The binder covers a mostly β-stranded face of a PRC-barrel domain-containing protein from Actinomycetota, where hydrophobic side chains lie among many acidic ones. What this document describes, structures and binding effects alike, is predicted by computation rather than measured.

Target: MAEDDTEVGESIEITELVDDDGNVIGTVVDDVMVVTSEDGSIVEETIDVFDADGNLVVEEDVVDVYDADGNLVAEAGEILIEE

Starting antibody Fv: VH: EVQLQQSGPELVKPGASVKMSCKASGYTFTRHFMHWVKQKPGQGLEWIGYIEPINGETKYNEKFKGKATLTSDKSSSTAYMELSSLTSEDSAVYYCARGLRLSYWGQGTLVTVSA VL: DIVMTQSPATLSVTPGDRVSLSCRASQSIDSNLHWYRQKSHESPRLLIKYAKFRESGIPSRFSGSGSGSDFTLSINSVEPEDVGVYYCQNKNNGTITFGSGTKLEIK

Numbering is sequential along each chain. Binder residues carry VH or VL; unmarked residues are the target's. Each step edits the current lead, the best design so far, and is compared with it.

## Step 1

Problem: What does VH H32->R + VH Y50->V + VL N92->H do?

Solution: It is predicted to be harmful and is dropped. VH H32, in CDR-H1, packs against D61, while the other two original residues only graze the target. Arginine might seem suited to an acid, but the variant has no reliable pose, so the cause is unclear.

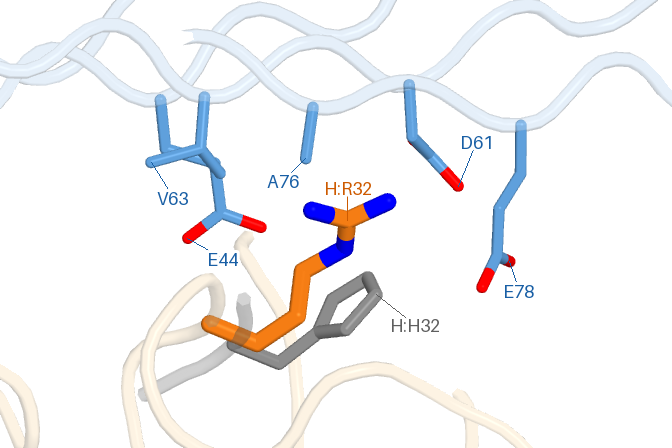
VH H32->R near D61 and V63, with the old side chain gray, the new one orange and target residues blue. Throughout, dashed lines are the polar contacts of just the one model drawn; some don't hold up in repeat predictions, and the text doesn't count them.

## Step 2

Problem: How does VH F33->W fare in CDR-H1?

Solution: It underperforms in silico. The phenylalanine rests on hydrophobic M33, V35 and I42. Tryptophan yields no dependable pose, perhaps because its larger ring fits this patch poorly.

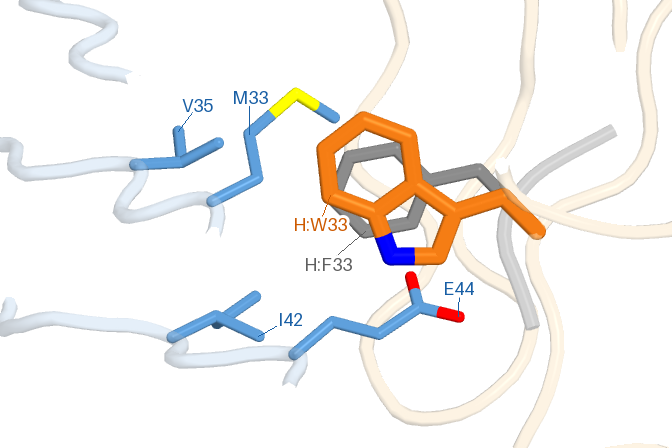
VH F33->W beside M33, V35 and I42.

## Step 3

Problem: What follows from VL Y50->H + VL G94->E?

Solution: Predicted binding is reduced. VL Y50, in CDR-L2, covers I12 and V29 and hydrogen-bonds to D31; VL G94 lies near E10. The new pose is uncertain, but a smaller ring or an acid near E10 could be responsible.

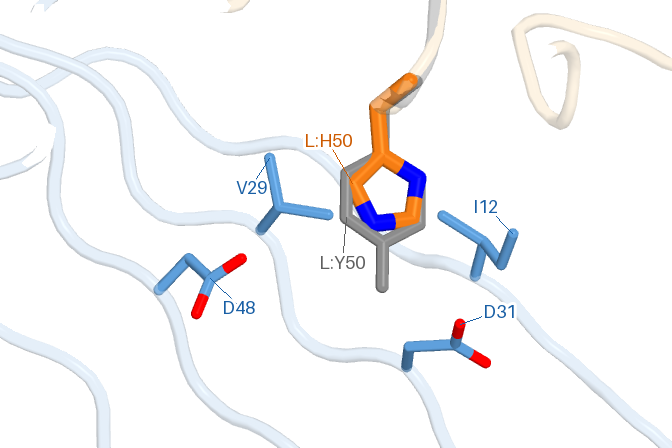
VL Y50->H near I12, V29 and D31, overlaid on the earlier design's pose.

## Step 4

Problem: What is the effect of VH T28->S + VL F53->L?

Solution: The pair is predicted to be deleterious. VH T28 just brushes E78, while VL F53 lies against T27, V29 and F50. With no trustworthy pose, neither edit can be singled out.

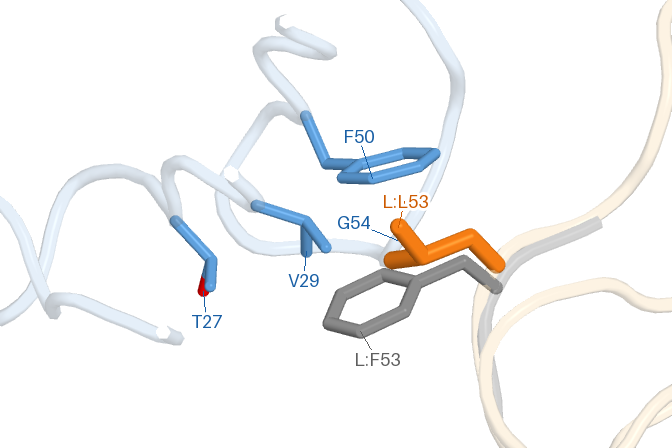
VL F53->L near T27, V29 and F50, overlaid on the earlier design's pose.

## Step 5

Problem: How does VH E52->I + VL Y50->F + VL F53->I compare?

Solution: Predicted affinity is lower. VH E52 packs on V35 and I42, seemingly a home for isoleucine. But VL also gives up the hydroxyl available to D31 and the ring against F50. No convincing pose emerges to separate these effects.

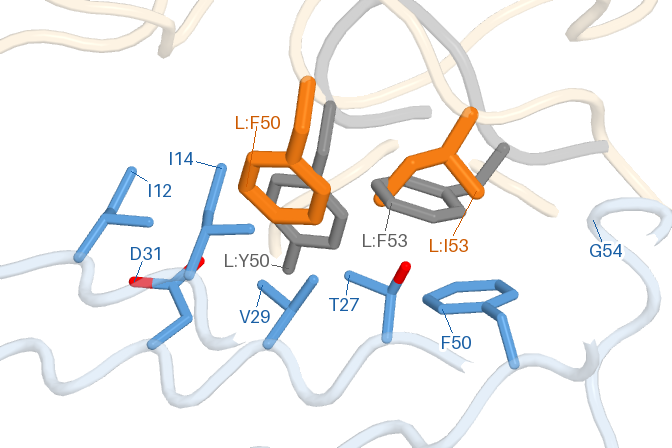
VL Y50->F + VL F53->I near V29, D31 and F50.

## Step 6

Problem: What about VL K49->P + VL Y50->Q + VL G94->Y?

Solution: This set underperforms in silico, so the starting design remains the current lead. Framework residue VL K49 forms salt bridges with D48 and E59, which proline cannot, and glutamine removes the ring over I12 and V29. Either loss may matter, though the pose is unresolved.

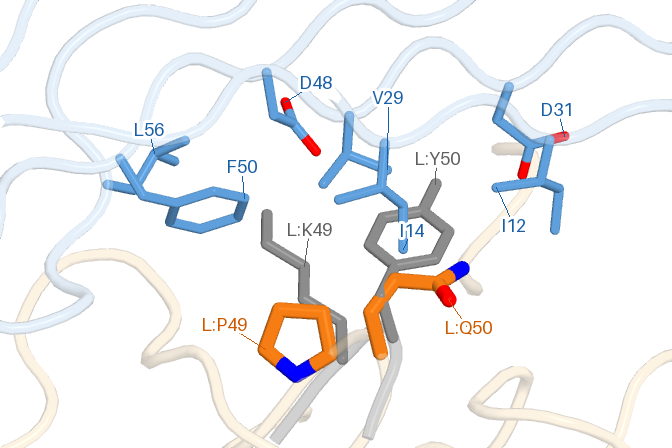
VL K49->P + VL Y50->Q near V29, D48 and F50.

## Step 7

Problem: What happens with VL R54->Y in CDR-L2?

Solution: Predicted binding is improved, making this the current lead. Arginine's hydrogen bonds to N55 and the D53 backbone disappear. Tyrosine keeps the backbone-to-backbone bond with G54 and adds packing there. Glycine leaves its backbone exposed, which plausibly suits a flat ring.

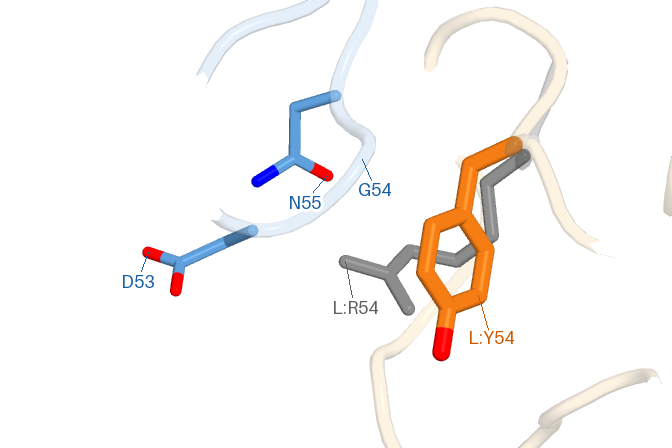
VL R54->Y beside D53, G54 and N55.

## Step 8

Problem: What does VH Y50->I + VH L100->Q bring?

Solution: It is predicted to be neutral and is not kept. VH L100, in CDR-H3, packs on D31, M33 and E44. Glutamine instead hydrogen-bonds to T46 and the backbones of D31 and E44, but leaves M33. VH I50 is as peripheral as the tyrosine. Polar gains may merely offset lost packing.

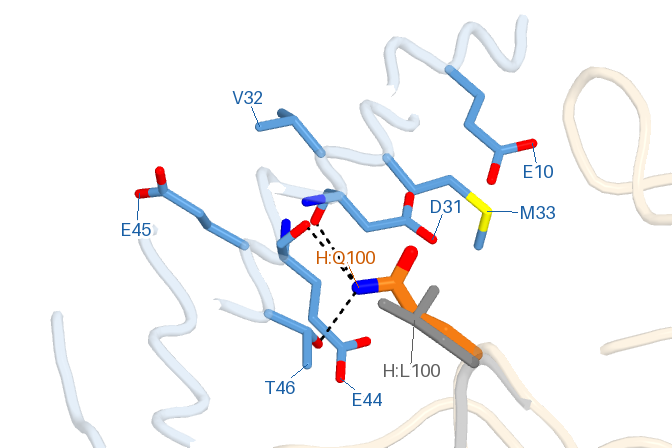
VH L100->Q among D31, M33, E44 and T46.

## Step 9

Problem: How does VH I54->V + VH L100->N perform?

Solution: It outperforms the current lead in silico and replaces it. Asparagine hydrogen-bonds to D31 and still packs on E44; a short amide may suit these acids better than leucine. Valine, in CDR-H2, keeps I42 but loses V65. Neither edit can take the credit alone.

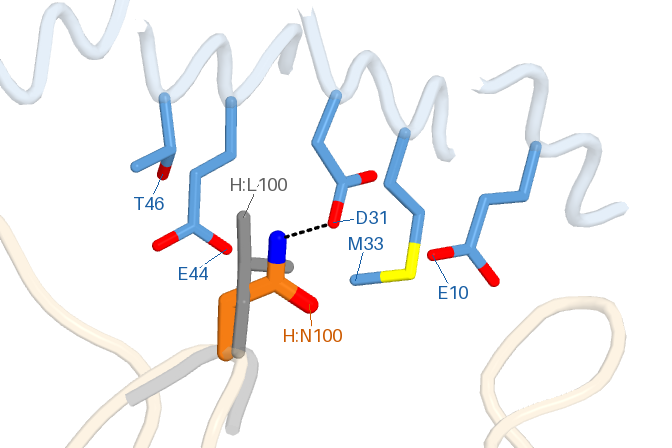
VH L100->N near D31 and E44.

## Step 10

Problem: What comes of VH N55->K in CDR-H2?

Solution: Predicted affinity is higher, and the edit is carried forward. Asparagine scarcely reaches I42, whereas lysine's long chain packs against it, and its charge probably suits the acidic surroundings. Elsewhere, VH V54 gains contact with V65, and VH N100 hydrogen-bonds to T46.

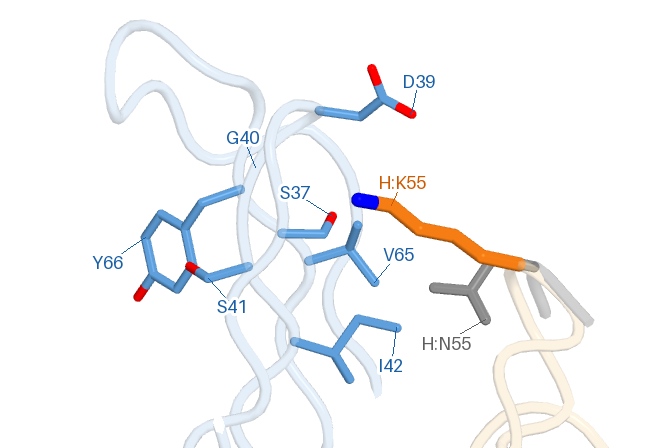
VH N55->K near D39, I42 and V65.

## Step 11

Problem: What does VH H32->Y do?

Solution: Predicted binding is essentially unchanged, and the current lead stands. Both rings pack on D61. Tyrosine adds a hydrogen bond to it, which apparently brings little.

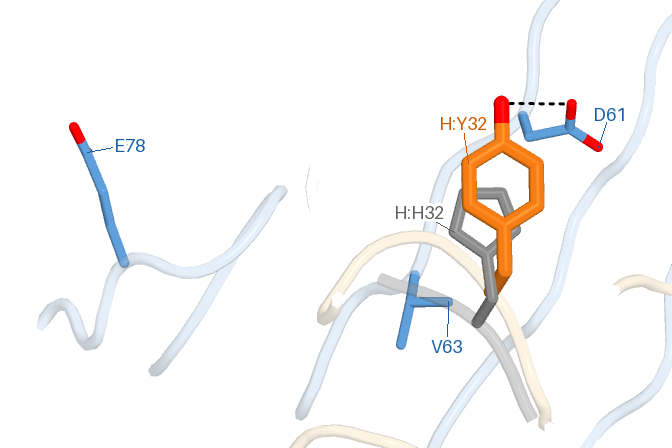
VH H32->Y beside D61 and V63.

## Step 12

Problem: How does VH H32->Y + VH R101->L + VL F53->L fare?

Solution: The trio is predicted to be beneficial and becomes the current lead. VH Y32 stays on D61, and VL L53 keeps the phenylalanine's contacts with T27, F50 and G54. In CDR-H3, VH R101 gives up salt bridges with D31, D48 and E59 for a leucine with no lasting contact.

VH T30 gains a hydrogen bond to the G77 backbone, but VL Y50 loses its bond to D31. These contacts do not readily explain the gain. VL F53->L was also in step 4's losing pair, so context may matter.

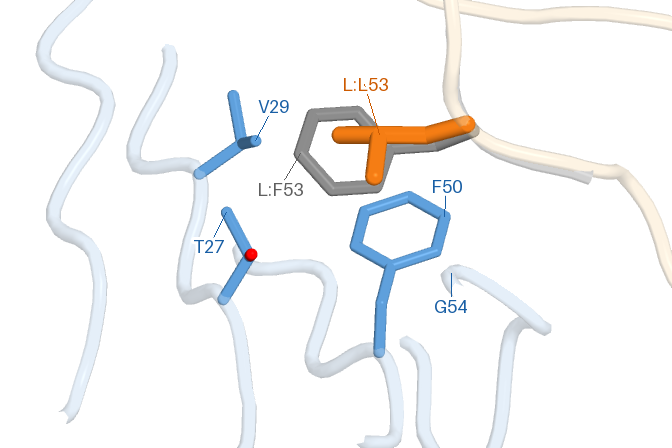
VL F53->L against T27, F50 and G54.

## Step 13

Problem: What results from VH Y32->K + VL Y54->Q + VL N93->D?

Solution: The combination is predicted to be harmful and is dropped. Lysine gains salt bridges with E59 and D61. Glutamine keeps the backbone bonds to G54 and L56 but loses the ring's packing. Aspartate, in CDR-L3, preserves asparagine's contacts yet sets a negative charge near E10. Repulsion and lost packing may outweigh the new bridges.

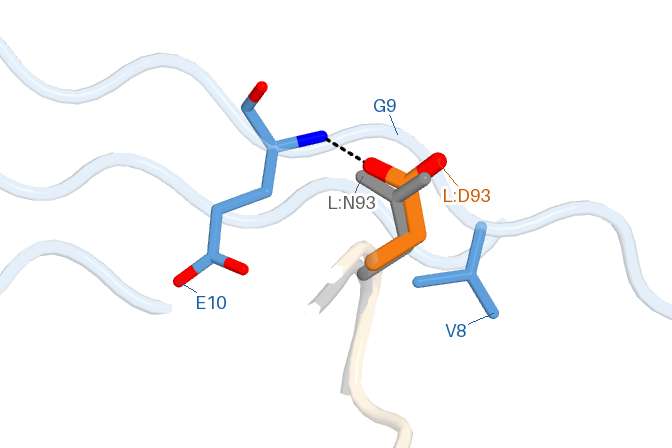
VL N93->D beside V8, G9 and E10.

## Step 14

Problem: What does the reversal VH Y32->H do?

Solution: It is predicted to be neutral, and tyrosine stays. Histidine also packs on D61 and adds a hydrogen bond. Either ring seems to serve, suggesting that step 12's gain comes from its other edits.

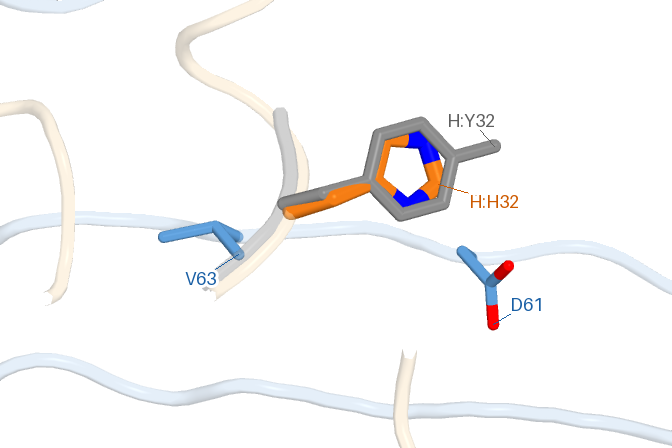
VH Y32->H beside D61 and V63.

## Step 15

Problem: How does VL Y50->T + VL N93->Q compare?

Solution: Predicted affinity is much lower, and the pair is dropped. Tyrosine spans I12, I14 and V29, but threonine reaches only I14. Glutamine retains asparagine's contacts with V8, G9 and E10, so the missing ring is the likelier cause. Salt bridges from VH R31 to E60 and VL K52 to E16 also vanish.

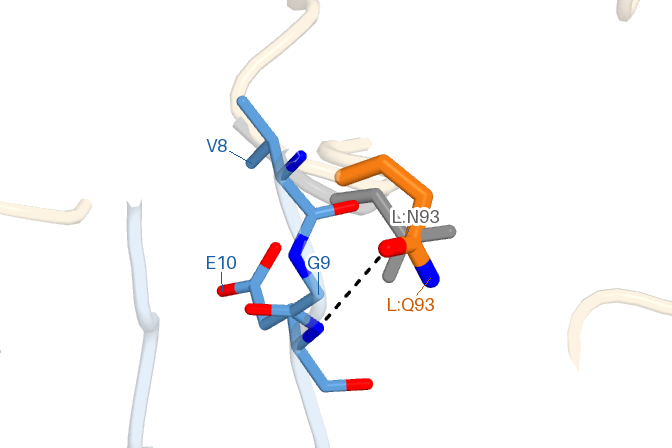
VL N93->Q beside V8, G9 and E10.

## Step 16

Problem: What follows from VH Y50->F + VL K91->N?

Solution: Predicted binding is sharply reduced, and the current lead stands. VH F50 packs on V8, M33 and V35, more closely than the tyrosine did. In CDR-L3, however, VL K91 bridges E10 and E44 and packs on M33, while asparagine engages only E10. The pose shifts, and the lost charge is a plausible cause.

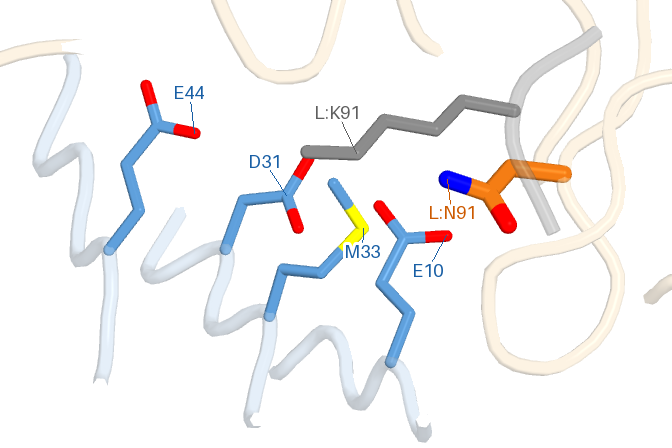
VL K91->N near E10, M33 and E44.

## What the target wants

The best design comes from step 12 and far outperforms the start in silico, with a confidently predicted interface. It carries VH H32->Y + VH I54->V + VH N55->K + VH L100->N + VH R101->L + VL F53->L + VL R54->Y.

Final Fv: VH: EVQLQQSGPELVKPGASVKMSCKASGYTFTRYFMHWVKQKPGQGLEWIGYIEPVKGETKYNEKFKGKATLTSDKSSSTAYMELSSLTSEDSAVYYCARGNLLSYWGQGTLVTVSA VL: DIVMTQSPATLSVTPGDRVSLSCRASQSIDSNLHWYRQKSHESPRLLIKYAKLYESGIPSRFSGSGSGSDFTLSINSVEPEDVGVYYCQNKNNGTITFGSGTKLEIK

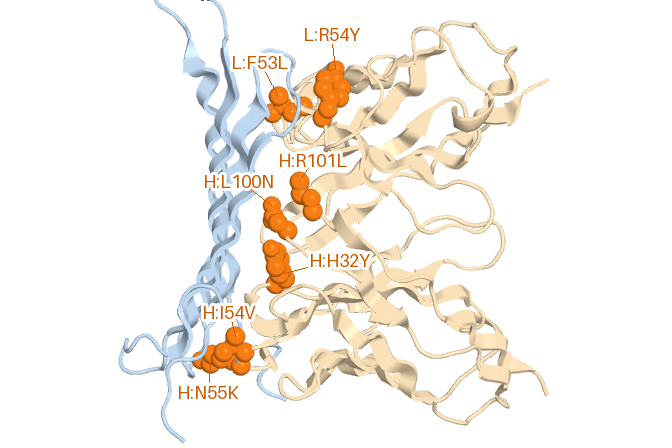
The final complex, target pale blue and binder pale orange, with side chains that differ from the start as orange spheres.

The predictions favor rings at VH F33 over M33, V35 and I42, at VL Y50 over I12, I14 and V29, and at VL Y54 against G54. They favor a long side chain at VH K55 along I42. The best design also places VL K49 by D48 and E59, VL K91 between E10 and E44, and a short amide, VH N100, at D31. Histidine or tyrosine serves at VH position 32.

They disfavor tryptophan at VH position 33. On the evidence of combined edits, they also caution against replacing VL Y50, removing the charge of VL K49 or VL K91, and putting acids near E10. Even on this acidic surface, extra salt bridges do not guarantee better predicted binding.